Designing a minibinder for a cyanobacterial surface-adhesin protein E-like domain

Target sequence: MTATRKALYGFLVFFALTLSACAQTTSTPEASGEWIPVGETKDKNIISIDTGKYSKKDKTATVWVRVDYTTQSKPTVNAIQFYGKFDCDRETYQIERKMQLGLQGETLHDEIIKMESQKPPSDSTEGVVLERVCFENKAGNRF

Starting binder sequence: SPEEKVEELVELYKEGKLTYEEAIREFVPYLKEIAKRQGKTYMQVFKENLPLFAELFRLLDEAA

Structure prediction before any mutation:
């Protein structure tokens, strides 16, 4: 009985350590893949949002953003995706996760981002998305 | 055709039957149907039709 308890105690300690190492989870949802273009970058790359996982409550929008490269010299990155939180009252954004996709759609990079809220330049990817999800654009419509 | 679908969505927006956002979103299930008929993934058809999404934005903005 005593020897068995010692073995079980050491076993549980190891399991607890491994569970702690695997406890890094993000609250970001997976993108649904329902990409809808919302604008273009200066370089004519297409900016899209994932409307299947889009959430807007009050003045805060959370959404996956995707930039597809349409004209590029031999890059290994075909598209980027990031999960953004957009504050419509402050006109700021935060990126919480960023991914880089290769030519066959494979994940080349996937990083959790910790950043402070920032105001985006109006002609940046984040600025285009902020405008589309926060403000009535022309005839009083927005996303 | 995708081009005709864009024209239809723009007309519905002009008639007040769809919002700007709804007109954009309704192109997605149409492209999913195209993908199914062609034996392609949605993302393949999506990337093939990026210029028509851009055109849809332009036409909706002009109608606004």
């Amino acid at each position: 009985m005593t020897a068995t308890r010692k073995a079980l105690y050491g076993f549980l300690v190891f399991f607890a350590l491994t569970l702690s190492a695997c406890a890094q989870t993000t609250s970001t949802p997976e993108a649904s893949g329902e990409w809808i273009p919302v604008g273009e970058t200066k370089d004519k790359n297409i900016i899209s949002i994932d409307t299947g996982k889009y959430s807007k409550k009050d003045k805060t929008a959370t959404v996956w953003v995707r930039v597809d490269y349409t004209t590029q010299s031999k890059p290994t990155v075909n598209a980027i995706q990031f999960y953004g939180k957009f504050d419509c009252d402050r006109e700021t954004y935060q990126i919480e996760r960023k991914m880089q996709l290769g030519l066959q759609g494979e994940t080349l990079h996937d990083e959790i981002i910790k950043m402070e809220s920032q105001k985006p330049p109006s002609d940046s990817t984040e600025g285009v998305v902020l405008e589309r999800v926060c403000f009535e654009n022309k005839a009083g419509n927005r996303f | 055709s995708p081009e005709e679908k864009v024209e239809e969505l723009v007309e519905l927006y002009k008639e007040g039957k769809l919002t700007y956002e709804e007109a954009i979103r309704e192109f997605v299930p149409y492209l999913k149907e195209i993908a199914k008929r062609q034996g392609k993934t949605y993302m393949q058809v999506f990337k093939e039709n990026l210029p028509l999404f851009a055109e849809l934005f332009r036409l909706l903005d002009e109608a606004a």

The target is a surface-adhesin protein E-like domain-containing protein from Cyanobacteriota. The site centers on a strand running from W35 to E40, with further strand residues I46, R66 and D68, helical R132 and a loop ending at F143. The 64-residue binder meets it with its second and third helices. Every structure and binding effect here is computed, not measured.

Is there any binding benefit from T19S? No predicted benefit and no harm, though the mutant's placement on the target is uncertain. Binder T19 sits in a loop without lasting target contact, so losing its methyl group plausibly matters little. The starting design remains the running best.

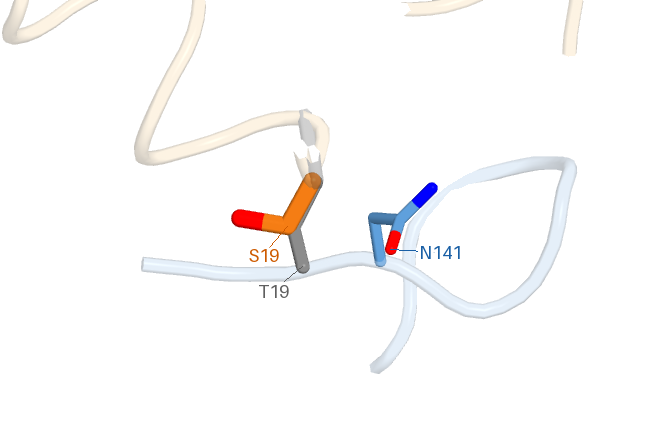
T19S near target N141, with the old side chain gray, the new one orange and target residues blue. Only one of the repeated predictions is pictured each time, with dashes for its possible hydrogen bonds; the description keeps to bonds found in a majority of the models.

Do E21M and F53W leave the binder better or worse than the running best? Better, by prediction. In helix 2, binder E21 touches target F143, while M21 also reaches V38 and R132. In helix 3, binder F53 rests on target P37, and W53 adds I46. An uncharged chain and a larger ring probably suit these nonpolar surfaces, though the pose also shifts, parting binder Y20 from target N141 and binder R25 from target I36. Both edits carry forward with shared credit.

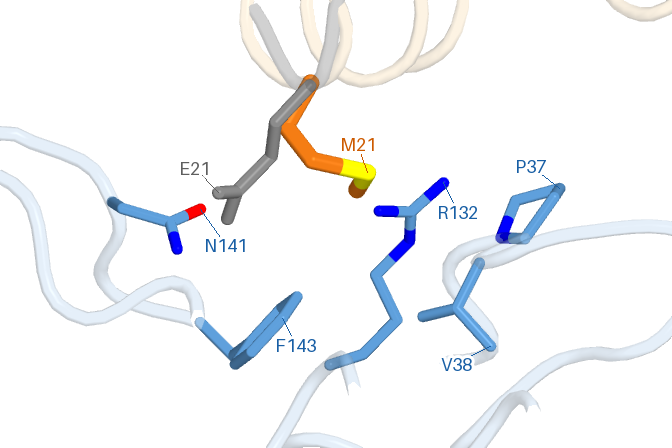
E21M with target P37, V38, R132, N141 and F143.

Is it true, as my colleague thinks, that the K5R, K47Q mutant binds more poorly than the running best? No, it is predicted to bind more strongly. Binder K47, in helix 3, forms a salt bridge with target D68 and a hydrogen bond to N78, but lies near the positive R66. Neutral Q47 hydrogen-bonds to D68 and may gain by escaping that repulsion. Position 5, in helix 1, stays off the interface, but its share cannot be separated. Both edits are kept.

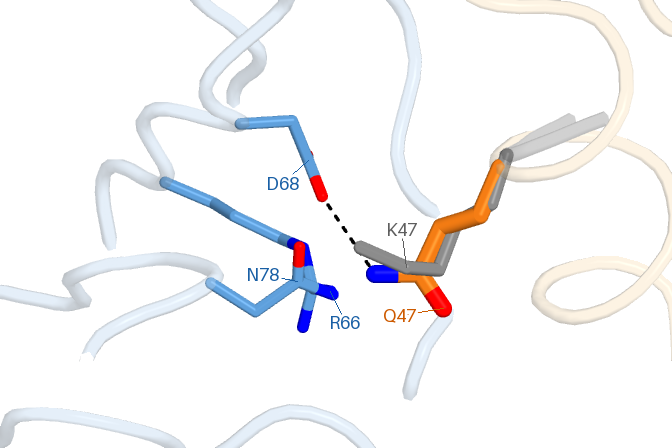
K47Q with target R66, D68 and N78.

Does K32F bring any benefit? None. It is a large predicted liability, and the mutant has no reliable placement. Binder K32, in helix 2, forms a salt bridge with target E34. Phenylalanine cannot pair with that charge, which likely explains the loss.

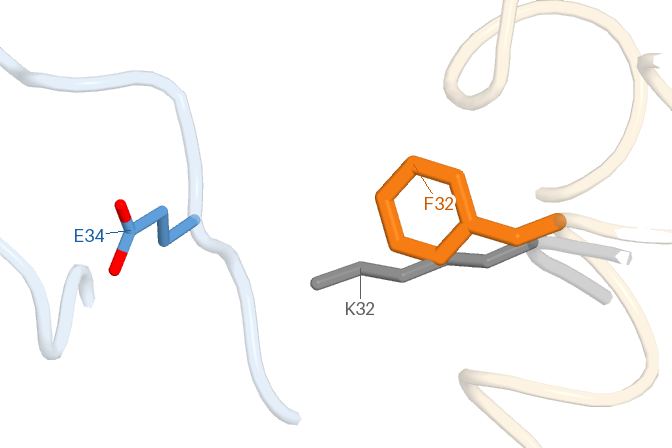
K32F with target E34.

Tell me whether Y20F with F57K makes binding better or worse. Far worse in the prediction, with no trustworthy pose. Binder Y20, in helix 2, only grazes target R132, whereas F57, in helix 3, lies across target P37, V38, G39, E40 and I46. Replacing that broad ring with a charged chain is the likelier cause, although the edits come together.

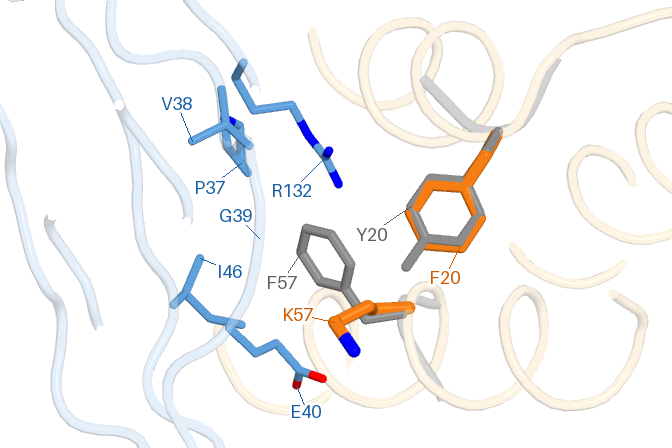
F57K and Y20F with target P37 through E40, I46 and R132.

My colleague expects the W53F mutant to bind more poorly. Is that so? Yes, the prediction agrees. Binder W53 spans target P37 and I46, but the smaller F53 reaches only P37. The mutant fares worse even though binder D61 no longer sits near the like charge of target E40. This lone reversal shows that tryptophan contributes in its own right, probably through wider coverage.

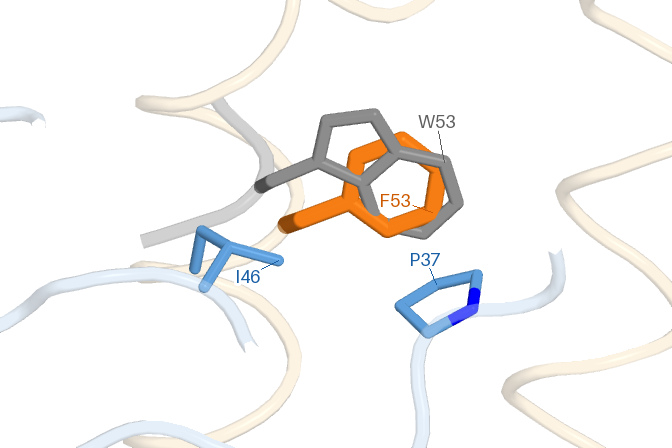
W53F with target P37 and I46.

Is anything gained from I24F with R25H? No, the pair is a heavy predicted liability and yields no dependable pose. In helix 2, binder I24 rests against target P37, and R25 brushes target I36 and N141 through F143. A phenyl ring may crowd the proline, and histidine lacks arginine's reach, but either edit could be responsible.

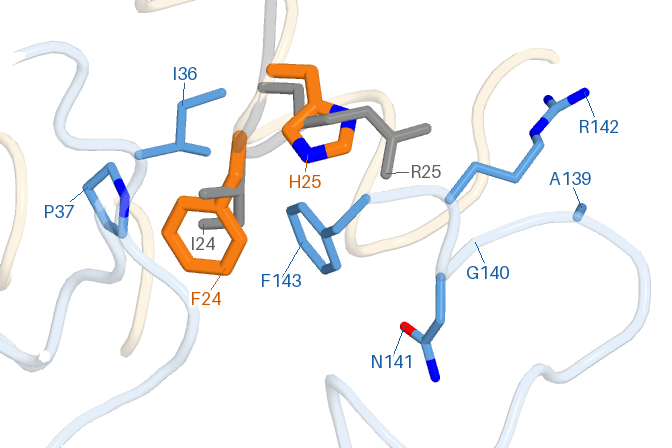
R25H and I24F with target I36, P37 and A139 through F143.

Better or worse with F57L and D61N? Much worse, as modelled. Binder L57 keeps only target G39 from the patch F57 covers. Further along helix 3, N61 removes the like-charge pairing of D61 with target E40 but makes no stable contact. Binder M21 trades target V38 and R132 for F143, and binder W53 loses target I46, although binder R25 gains target I36. The lost aromatic surface probably outweighs any electrostatic relief.

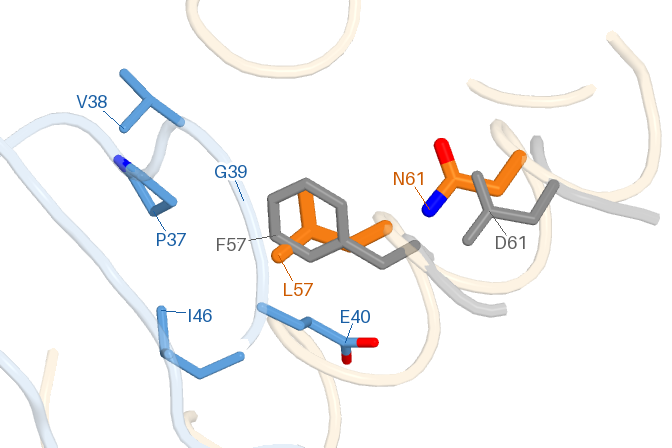
F57L and D61N with target P37 through E40 and I46.

Is my colleague right that the Y42N, F46S mutant binds more weakly? Yes, predicted binding is far weaker, and no convincing pose emerges. In helix 3, binder Y42 hydrogen-bonds to the backbone of target W35, and F46 leans on target P37. Short polar side chains probably cannot fill the space of these rings, though their separate costs are unknown.

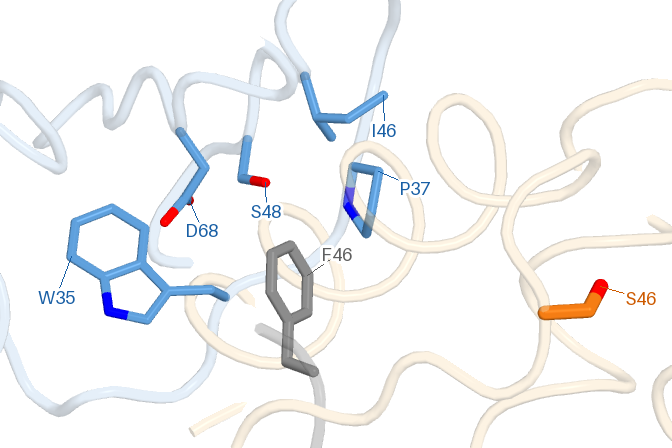
F46S with target W35, P37, I46, S48 and D68.

Any benefit from M21K with R25Q? None; the computed loss is large. Binder M21 lies against target V38, R132 and G140, whereas K21 touches N141 and F143 instead. Binder Q25 settles on target I36, giving up the light contact R25 has with the loop. Binder Y20 gains target A139, but binder F57 loses target E40. Lysine may be unwelcome beside nonpolar V38 and positive R132, though it is not tested alone.

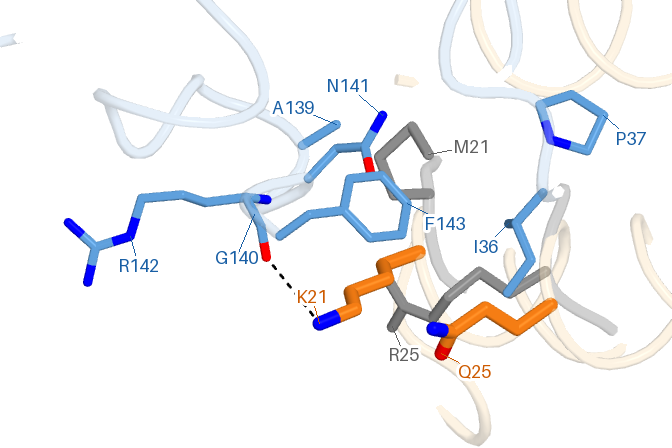
M21K and R25Q with target I36, P37 and A139 through F143.

Do L50V and W53Y leave binding better or worse? Far worse, by prediction, with the placement in doubt. Binder L50, in helix 3, touches target I46 and D68, and W53 covers target P37 and I46. Both replacements are smaller, and valine favors helices less than leucine, so together they may leave I46 poorly covered.

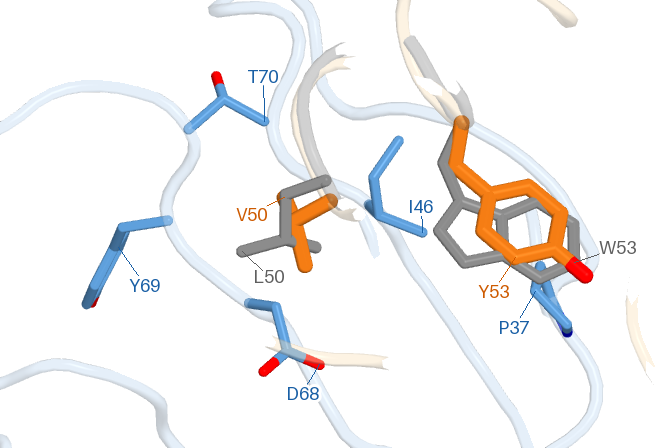
L50V and W53Y with target P37, I46, D68, Y69 and T70.

Would you agree with my colleague that M21Q with F46R weakens binding? Yes, the predicted drop is large, and the mutant finds no settled pose. Binder M21 contacts target V38, R132 and G140, and binder F46 contacts target P37. Both edits put polar groups where nonpolar ones meet the strand, a plausible cost that cannot be divided between them.

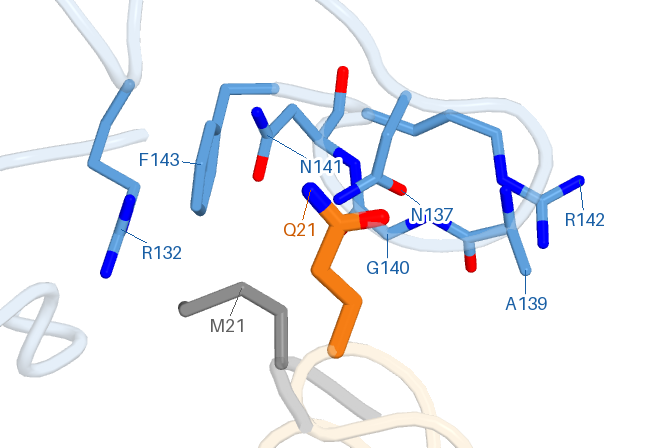
M21Q with target R132, N137 and A139 through F143.

Does I24V offer any benefit? Yes, a predicted benefit. Binder V24 rests on target P37 just as I24 does, and binder M21 gains contact with target F143. Trimming one carbon may let helix 2 sit more snugly while keeping a nonpolar partner for the proline. This mutant becomes the running best.

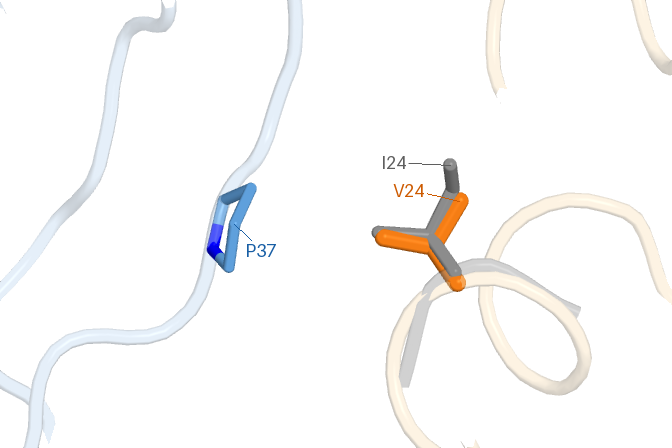
I24V with target P37.

Tell me whether Y20L with F57H improves or worsens binding. It is predicted to worsen greatly, leaving no credible pose. Binder Y20 only skims target R132, while F57 covers target P37 through E40 and I46. A smaller, more polar ring at 57 seems the likelier problem, but this pair cannot establish that.

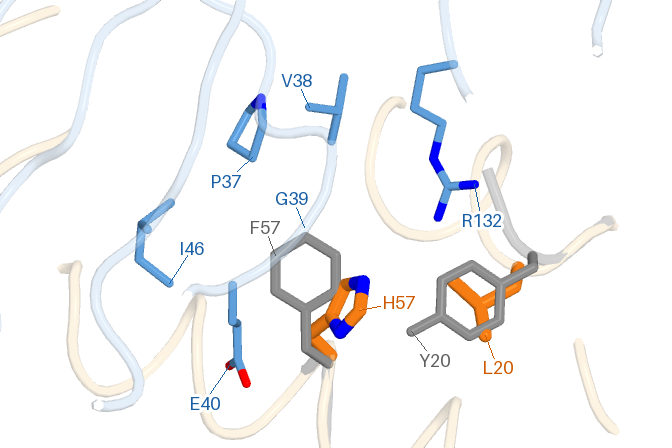
F57H and Y20L with target P37 through E40, I46 and R132.

Does the R25Y mutant bind more poorly, as my colleague believes? Yes, in the prediction. Binder R25 now hydrogen-bonds to the backbone of target R142 and lies along R142 and F143. Y25 touches target I36 and N141 instead, and binder M21 loses target F143. A new hydrogen bond from binder T19 to the backbone of target A139 does not compensate. Arginine's long, flexible hydrogen-bond donor seems better suited to this loop.

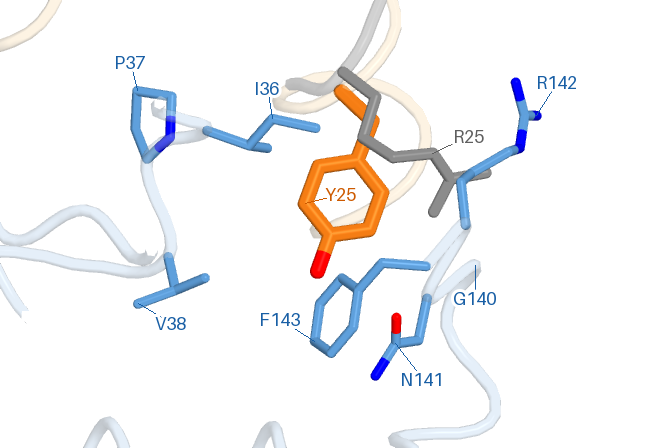
R25Y with target I36, P37, V38 and G140 through F143.

Is there a benefit from P2L with Q47R? Yes, a large predicted one. Binder Q47 offers a hydrogen bond to target D68. R47 forms a salt bridge there, lies against target N78 and hydrogen-bonds to both its side chain and backbone. Like the earlier lysine, it sits near target R66, so its richer bonding, rather than charge alone, probably pays for the repulsion. Position 2, in helix 1, makes no steady target contact, but leucine could affect the helix, so credit is shared. Both edits carry forward.

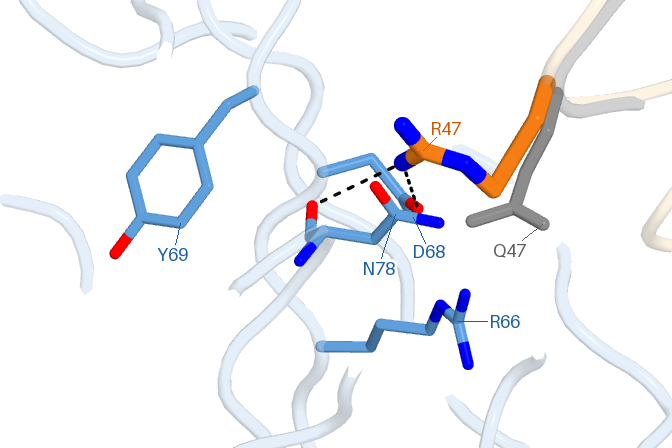
Q47R with target R66, D68, Y69 and N78.

Is F57H alone better or worse than the running best? Far worse, as computed, and its placement is unreliable. This edit is thus damaging even without Y20L. Histidine keeps a ring, but apparently one too small or polar to replace binder F57 over target P37 through E40 and I46.

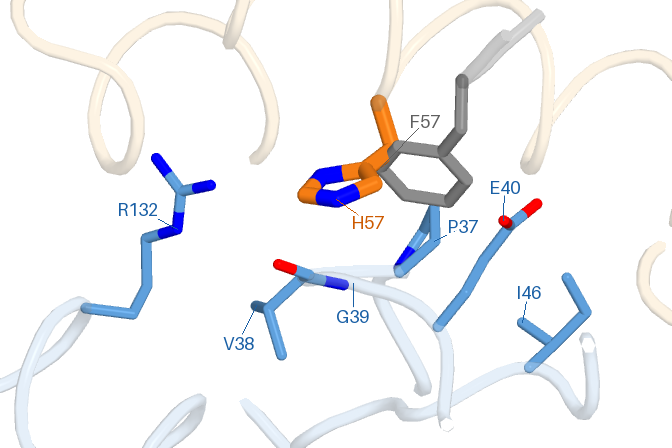
F57H with target P37 through E40, I46 and R132.

My colleague thinks the A54E mutant binds more poorly; what is your opinion? No, predicted binding is comparable. Binder A54, in helix 3, just brushes target E40 and I46, and E54 makes no lasting contact. The pose shifts: binder Y13 hydrogen-bonds to target N141 and binder Y20 meets target N141 and R142, while binder M21 loses target V38, R132 and N141. These changes may roughly cancel, and the edit is not kept.

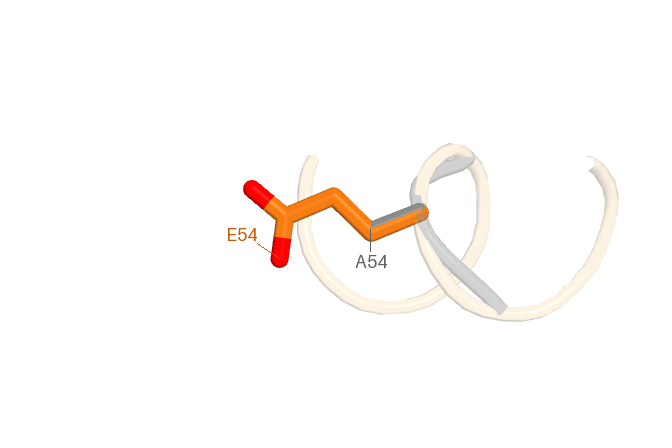
A54E, with no target residue close enough to be drawn.

The best design overall carries P2L, K5R, E21M, I24V, K47R and F53W relative to the start. It is predicted to bind far better, with a confidently modelled interface.

Its sequence: SLEERVEELVELYKEGKLTYMEAVREFVPYLKEIAKRQGKTYMQVFRENLPLWAELFRLLDEAA

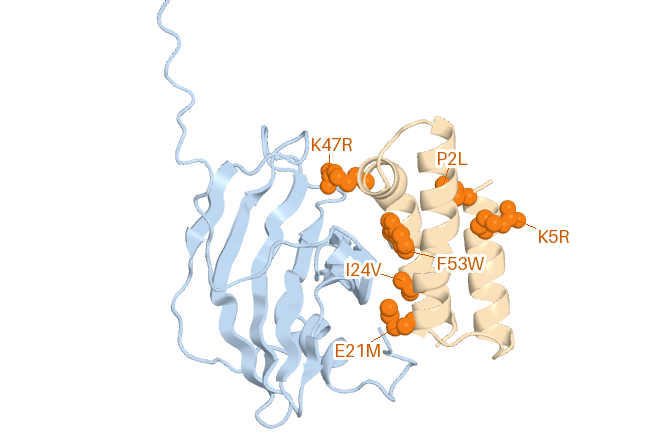
The whole final complex, with the target pale blue, the binder pale orange and side chains that differ from the start as orange spheres.

What does this target want from a binder? The predictions favor broad nonpolar cover over target P37 through G39 and I46, supplied by binder F57 and W53, with the smaller V24 against P37. They also favor binder M21 between target V38 and F143, and keeping binder Y42, F46 and L50, though those four are changed only in paired edits.

Around that core, the predictions favor long, positive binder side chains with specific partners: K32 for target E34, R25 for the backbone of target R142, and R47 for target D68 and N78, the last supported only alongside P2L. They argue against smaller or more polar residues at binder 57, a smaller ring at 53, and the aromatic replacements tried at 25 and 32.